# Side-chain changes in a nanobody against a DUF2007 domain

The surface covered by this nanobody, on a DUF2007 domain-containing protein from Bacillota, included a strand, the loop and helix following it, and the C-terminal end of the sequence shown. Structures and outcomes were all computed rather than measured, so every verdict on binding came from a prediction.

Target sequence: MEAFPVWTVVYITPNVTEAETIRDHLSREGVLVRLRKIGPEDGDGQSLEILVPEAEVGEALEVLNTL

Starting nanobody: QVQLVESGGGSVQAGGSLRLSCAASGTVSSIRTVGWFRQAPGKEREGVAALRITLGLTYYADSVKGRFTVSLDNAKNTVYLQMNSLKPEDTALYYCAAALRLGGYPLAPASYNYWGQGTQVTVSA

Predicted structure:
């Protein structure tokens, strides 16, 4: 039986372009990435969370520290 | 350690332009984000513009969009704020700030670790 990964938030930004750019950098380094919208649907407070599997957090943070 | 020195402030009439400079020294290769902030007397410090250096992304407060432009000269380790179509409400002490790690809202003062001394901009009607 395979356990499914625990997804961990490593970055939050209100800017879609920033989130997508960071996702692309992480993916190029082999990190599995999800984006998740959070905040009010109809407000100015929406943000995007960048999530990676818990096992890949260290690698993801190394990439983020270069950006 | 990072040091930041602003220059280029002054007095102009409404509709005029100024370019501010933020010269960085020290461990400049560690800088990830540079932000421009301003504080008018009796008001809170507010974010004006920011540059995520490695990502190449820029951010602007709604009040300055279309009028101000942030840019970087890597060879001089200097970030500029070009301010066009200036208004009296742009009058403030302007600061540059640097963060050594990616994260936080780029226009929030709490996101920044190093600050310059400020340069005054005065816009007369």
């Amino acid at each position: 039986m395979e356990a499914f990964p625990v997804w961990t938030v490593v970055y939050i930004t209100p800017n879609v372009t920033e989130a997508e750019t960071i996702r692309d950098h992480l993916s190029r380094e082999g990190v599995l990435v999800r984006l998740r919208k959070i905040g009010p649907e109809d407000g100015d407070g929406q943000s995007l969370e960048i999530l990676v599997p818990e096992a890949e957090v260290g690698e993801a943070l190394e990439v983020l520290n270069t950006l | 350690q990072v040091q930041l020195v602003e220059s280029g402030g002054g007095s102009v009439q409404a509709g005029g332009s100024l370019r501010l400079s933020c010269a960085a020294s020290g461990t400049v290769s560690s800088i990830r984000t540079v932000g421009w902030f301003r504080q008018a007397p009796g008001k809170e410090r507010e974010g004006v513009a920011a540059l995520r250096i490695t990502l190449g992304l820029t951010y602007y407060a709604d009040s300055v969009k279309g009028r101000f432009t942030v840019s970087l000269d890597n060879a001089k380790n200097t970030v500029y704020l070009q301010m066009n179509s200036l208004k009296p409400e742009d009058t403030a002490l302007y600061y540059c700030a640097a963060a050594l790690r990616l994260g936080g809202y780029p226009l929030a003062p709490a996101s920044y670790n190093y600050w310059g001394q400020g340069t005054q901009v005065t816009v007369s009607a």

Numbering runs sequentially along each chain, without an antibody scheme. Mutations always refer to the nanobody, and each variant was compared with the working design, the best one up to that point.

At the start, R32 in CDR1 reached target N65 and L67. In CDR2, R52 and Y59 made polar contacts with target E18, while T54, L55 and L57 lay against the helix and target L67. CDR3 placed L102 among target Y11, I22 and L67, and Y105 against target P14.

## 1. T54V+Y105W

The modeled complex suggested that T54V+Y105W tightened binding. Position 54 still touched target L67, and position 105 still touched target P14. Trading a hydroxyl for a methyl and enlarging the aromatic ring may have suited these nonpolar partners, though their effects could not be separated. Both mutations entered the working design.

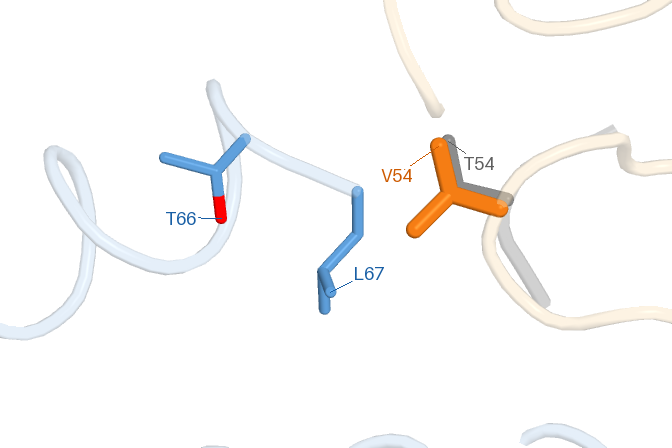
T54V near target T66 and L67, with the old side chain gray, the new one orange and target residues blue. In every panel, a dashed line is a polar contact in that particular model; the text goes by what most predictions agree on, which may be fewer bonds.

## 2. R52K+A110S

On a quick pass, R52K+A110S seemed to hurt predicted binding badly. Like arginine, K52 hydrogen-bonded to target Y11 and formed a salt bridge with E18. Position 110 in CDR3 had no lasting target contact either way. Binder L102 lost target I22, but the contacts hardly explained so large a drop.

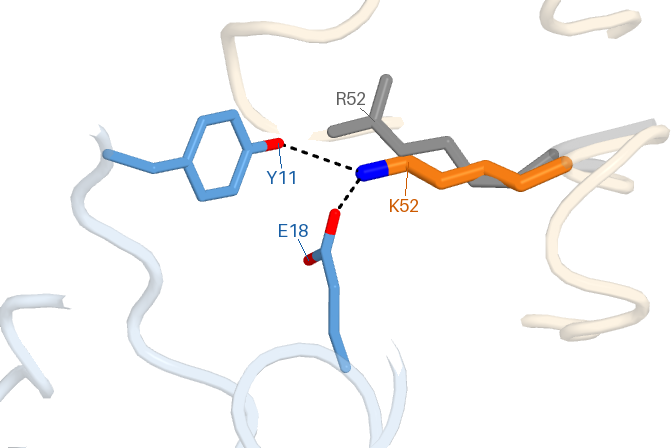
R52K with target Y11 and E18.

## 3. R52K+L55I+Y59D

Predicted affinity with R52K+L55I+Y59D was higher. K52 kept the salt bridge to target E18 but lost the Y11 bond. I55 retained target T21 and L67 while releasing I22, and D59 gave up tyrosine's bond to E18 and only grazed N15.

Meanwhile, the backbones of binder G103 and G104 gained hydrogen bonds to target Y11, and W105 reached I12. The CDR2 changes may have let CDR3 settle against the strand. All three were carried forward.

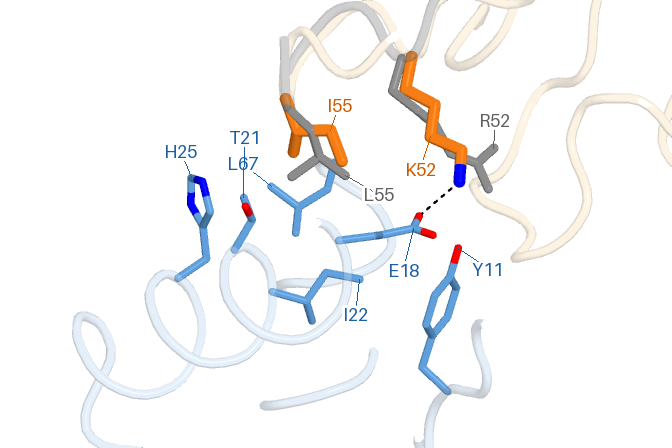
L55I and R52K among target Y11, E18, T21, I22, H25 and L67.

## 4. R32K+G104S

R32K+G104S probably impaired binding severely in the model. K32 still lay against target T66 and L67 but lacked arginine's hydrogen bond to the N65 backbone. S104 bonded to the target I12 backbone in place of Y11, and binder W105 lost I12. Lysine's shorter reach or the loss of glycine's flexibility could have been responsible.

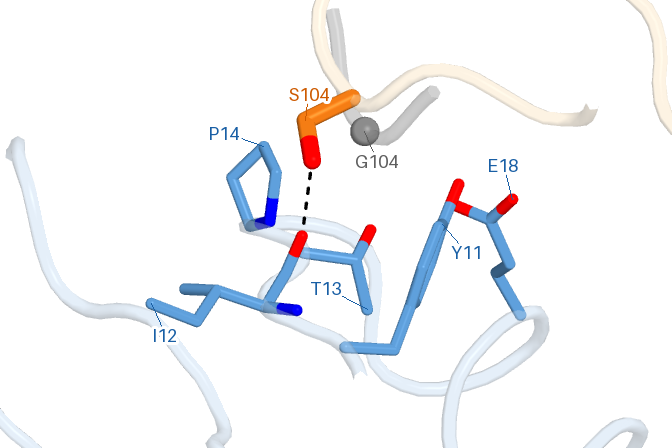
G104S beside target Y11, I12, T13, P14 and E18.

## 5. D59E+R101L+G103E

With D59E+R101L+G103E in place, the working design was predicted to remain much the better binder. E59 gained a hydrogen bond to target N15, while L101 lost a faint contact with N65. E103 rested against target Y11, but the backbone bonds from positions 103 and 104 vanished, as did the W105 contact with target I12. New CDR2 contacts apparently could not compensate.

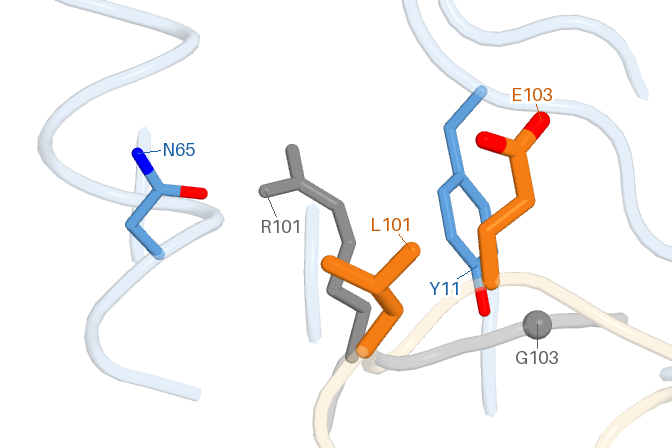
G103E and R101L with target Y11 and N65.

## 6. R32Q+R101N+W105M

Modeling suggested that R32Q+R101N+W105M greatly loosened binding. No reliable binding arrangement emerged, so the new contacts were unknown. The mutations removed both arginines near target N65 and the ring that had covered I12 and P14, possibly weakening both ends of the interface.

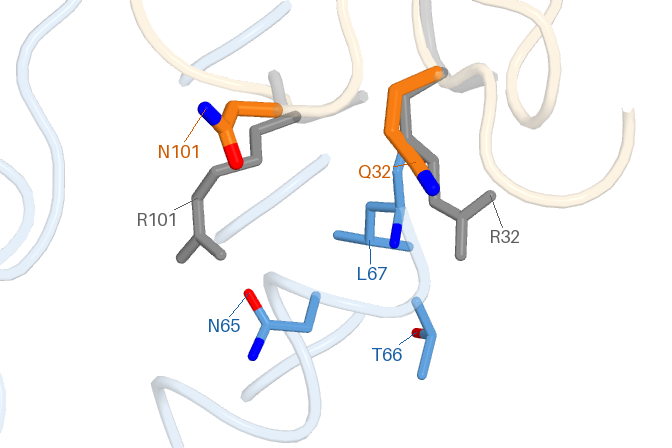
R32Q and R101N overlaid on the working design's pose, near target N65, T66 and L67.

## 7. D59Y+W105Y

D59Y+W105Y seemed to hurt predicted binding. Y59 regained its contacts with target N15 and E18, and binder K52 bonded to Y11 again. Y105 kept target P14 and added a hydrogen bond to S47, but lost I12. The extra polar contacts may have been worth less than tryptophan's broader nonpolar coverage.

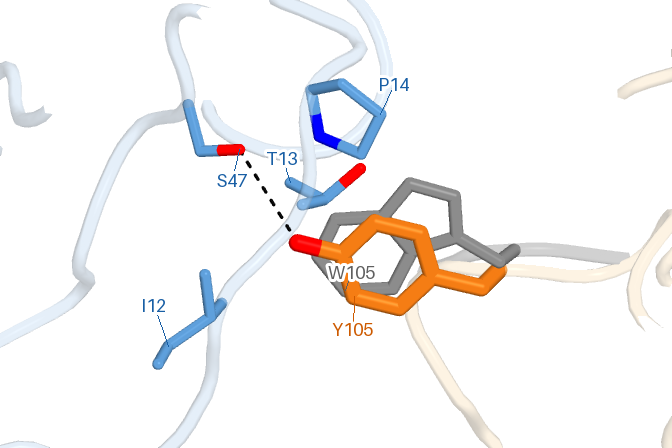
W105Y beside target I12, T13, P14 and S47.

## 8. R32G+W105M

The R32G+W105M variant's computed affinity was far lower, and its position on the target was uncertain. Glycine removed the side chain that had reached target N65, T66 and L67. Methionine, although nonpolar, offered no flat face for target I12 and P14.

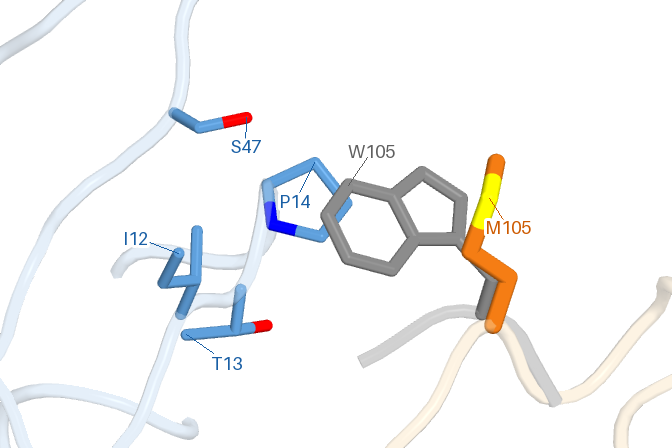
W105M overlaid on the working design's pose, near target I12, T13, P14 and S47.

## 9. L57H+G103P+G104L

L57H+G103P+G104L was predicted to impair binding sharply, leaving no dependable model of the complex. Histidine put a polar ring where leucine had met target T17 and E18. Replacing both glycines, one with a proline lacking a backbone NH, may also have disturbed the bonding to target Y11.

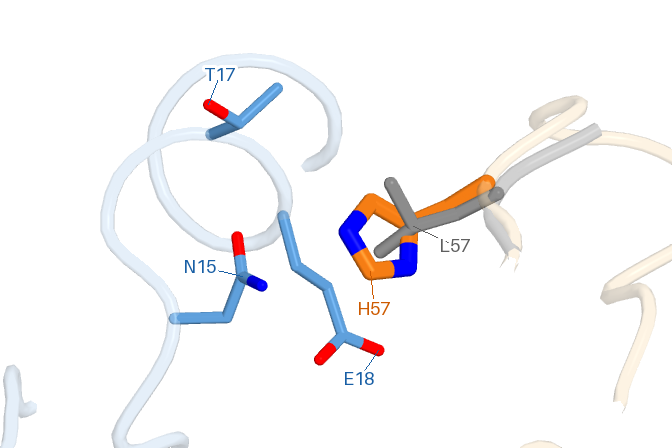
L57H near target N15, T17 and E18.

## 10. I55N+W105Y

Against I55N+W105Y, the working design was expected to bind far better. The variant could not be placed reliably. W105Y had allowed a defined complex in variant 7, so suspicion fell on the polar asparagine, which replaced a hydrophobic contact with target T21 and L67.

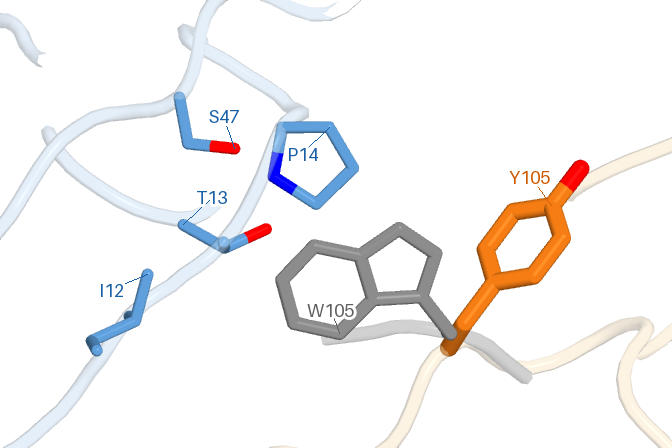
W105Y overlaid on the working design's pose, with target I12, T13, P14 and S47.

## 11. L57I+R101G

The model indicated that L57I+R101G loosened binding considerably. I57 kept target T17 and E18, while G101 lost the light touch on N65. Binder D59 gained a bond to target N15, but R32 lost target N65 and T66, and L102 lost I22. These wider changes suggested a shifted fit.

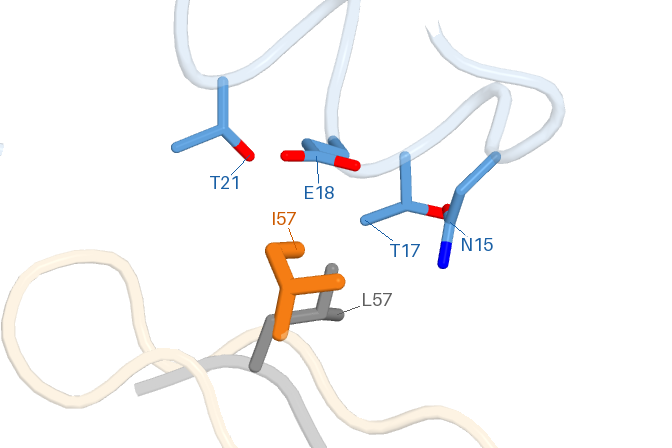
L57I beside target N15, T17, E18 and T21.

## 12. I55F+L102I

At first look, I55F+L102I seemed very damaging to predicted binding, and no trustworthy complex formed. Both original residues had touched target L67, with L102 also meeting Y11 and I22. A bulky phenyl ring might have crowded this shared patch, though neither mutation was tested alone.

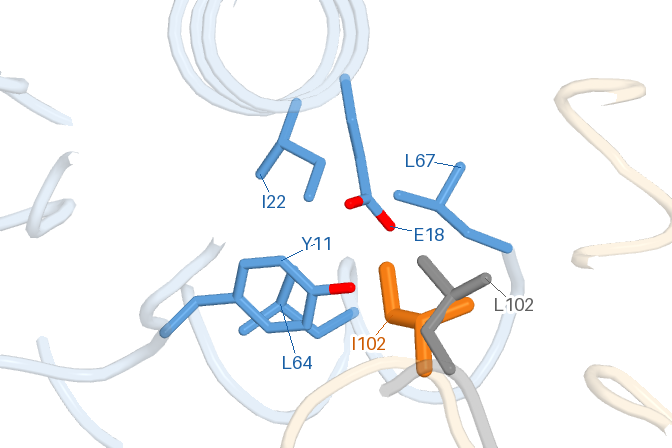
L102I among target Y11, E18, I22, L64 and L67.

## 13. I55V+L57I+R101F

Affinity with I55V+L57I+R101F was computed to be much lower. V55 still met target T21 and L67, and I57 still met T17 and E18. Only position 101's marginal contact with target N65 disappeared, so the contacts did not explain the size of the loss.

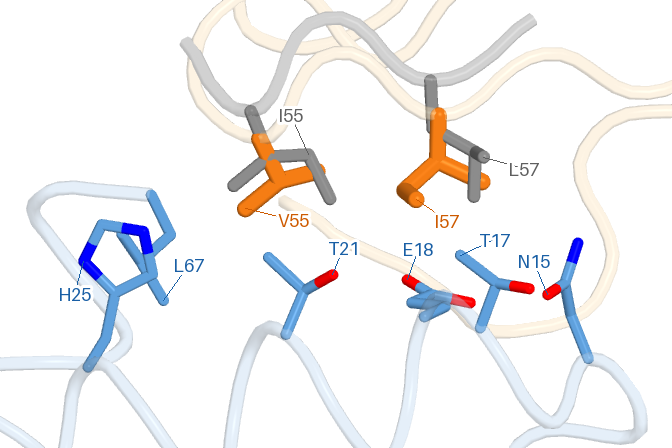
L57I and I55V with target N15, T17, E18, T21, H25 and L67.

## 14. I55K+L57E

I55K+L57E probably weakened binding greatly, according to a prediction that found no convincing placement. Lysine brought charge to the site facing target T21 and L67, and glutamate replaced a leucine beside target E18. Burying charges and pairing like ones were both plausible costs.

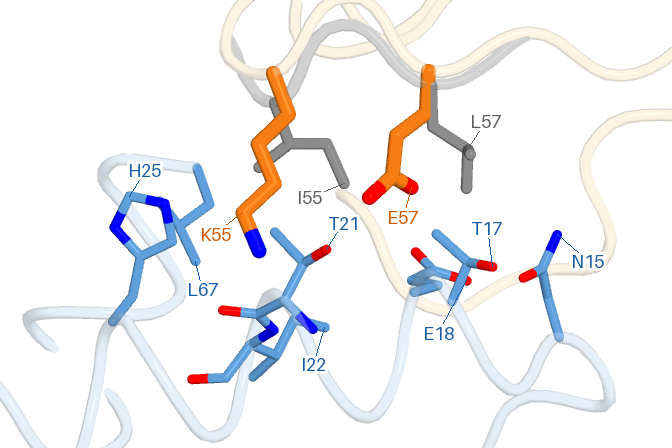
I55K and L57E overlaid on the working design's pose, near target N15, T17, E18, T21, I22, H25 and L67.

## 15. R32H+G103L+W105T

Set against R32H+G103L+W105T, the working design remained by far the stronger predicted binder. The variant's contacts could not be established. Histidine lacked arginine's reach toward target N65, leucine added bulk beside Y11, and threonine was probably too small to span I12 and P14.

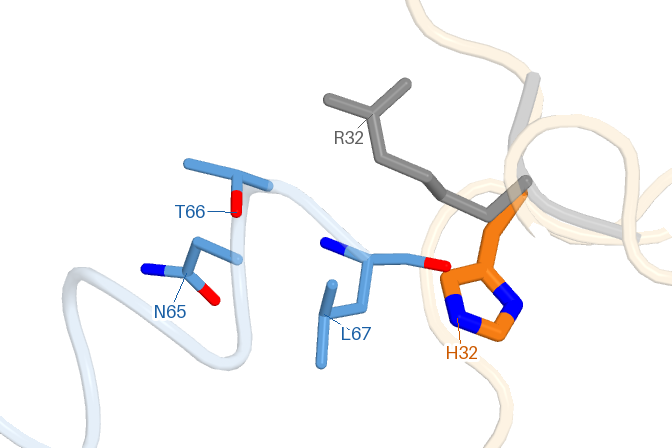
R32H overlaid on the working design's pose, near target N65, T66 and L67.

## 16. L57S+R101N

The modeling pointed to L57S+R101N loosening binding substantially, with no well-defined complex. Serine removed most of the hydrocarbon that had lain against target T17 and E18. R101 had only brushed target N65, yet every variant replacing it had fared badly, perhaps reflecting a role in shaping CDR3.

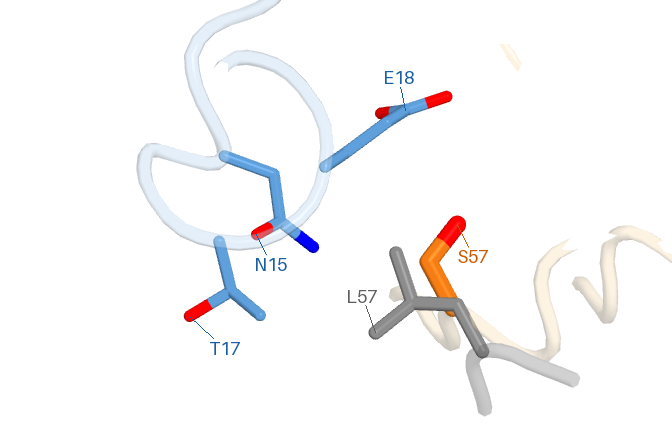
L57S beside target N15, T17 and E18.

## 17. L102I+G103N

L102I+G103N seemed to help predicted binding. I102 kept leucine's contacts with target Y11, I22 and L67, and N103 kept the backbone bond to Y11. With the partners unchanged, a subtler fit or a steadier loop was only a guess. The result did make I55F the likelier problem in variant 12. Both mutations joined the working design.

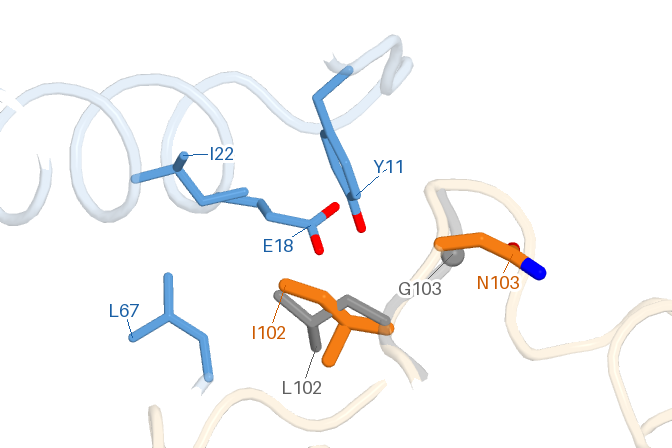
L102I and G103N with target Y11, E18, I22 and L67.

## 18. L57R+N103Y

The L57R+N103Y variant's expected affinity was far lower. L57 had rested against target E18, and although arginine could in principle pair with that acid, no credible complex emerged. Its length, or tyrosine's bulk where N103 had bonded to target Y11, may have interfered.

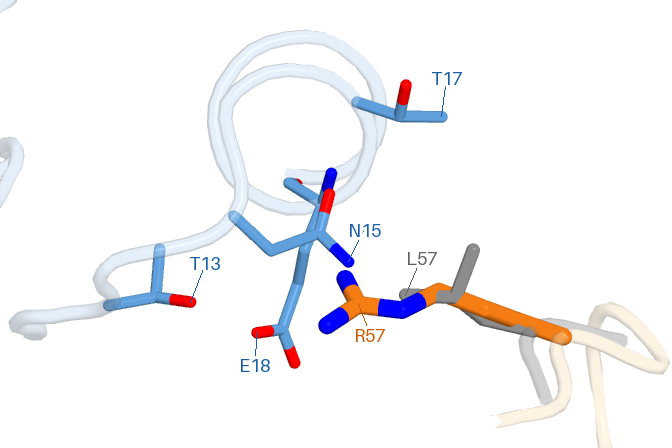
L57R overlaid on the working design's pose, near target T13, N15, T17 and E18.

## 19. I102L+W105Y

I102L+W105Y probably impaired binding in the model. L102 touched target Y11, I22 and L67 just as isoleucine had. Y105 kept target P14 but again traded I12 for a hydrogen bond to S47. This echoed variant 7 and supported a preference for tryptophan without isolating it.

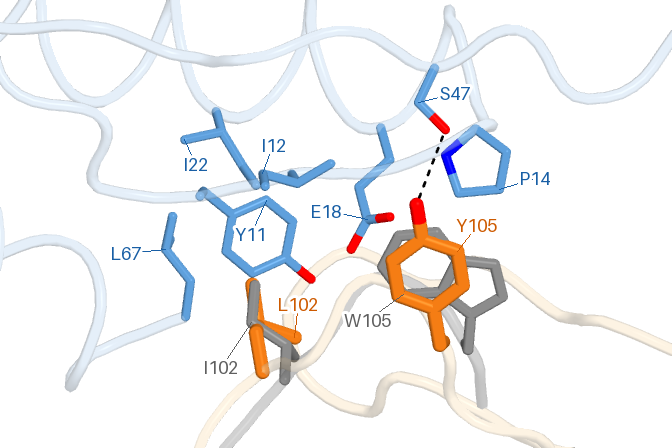
I102L and W105Y among target Y11, I12, P14, E18, I22, S47 and L67.

## What the predictions favored

Variant 17 was the best overall, carrying R52K+T54V+L55I+Y59D+L102I+G103N+Y105W. Its interface was modeled with confidence, and it was predicted to bind far better than the start.

Final nanobody: QVQLVESGGGSVQAGGSLRLSCAASGTVSSIRTVGWFRQAPGKEREGVAALKIVIGLTDYADSVKGRFTVSLDNAKNTVYLQMNSLKPEDTALYYCAAALRINGWPLAPASYNYWGQGTQVTVSA

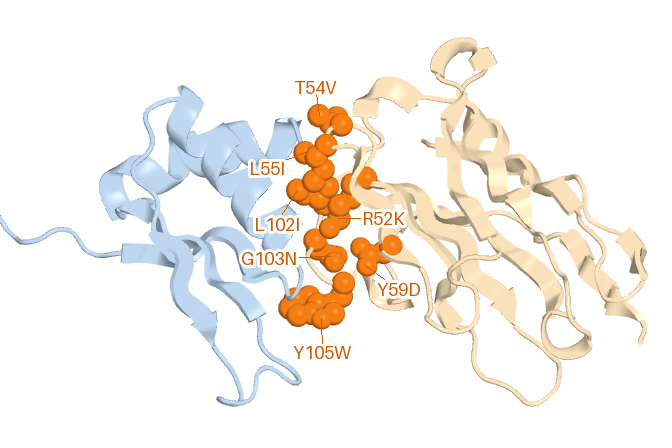
The whole final complex, with the target pale blue, the nanobody pale orange and side chains differing from the start as orange spheres.

The predictions favored branched aliphatic side chains at binder positions 54, 55 and 102, gathered around target L67 and extending to Y11, T21 and I22. Target E18 was served by a positive charge at 52 and leucine at 57. Arginine at 32 reached the target N65 backbone, while tryptophan at 105 covered target I12 and P14. Asparagine or glycine at 103 and glycine at 104 allowed backbone bonding to target Y11.

The changes to avoid were polar, charged or aromatic residues at 55, bulk at 103 or 104, smaller side chains at 105, and replacements of R32, L57 or R101. Because mutations always came in groups, these preferences remained inferences. Overall, the models favored close nonpolar fit and a CDR3 seated against the target strand over additional side-chain hydrogen bonds.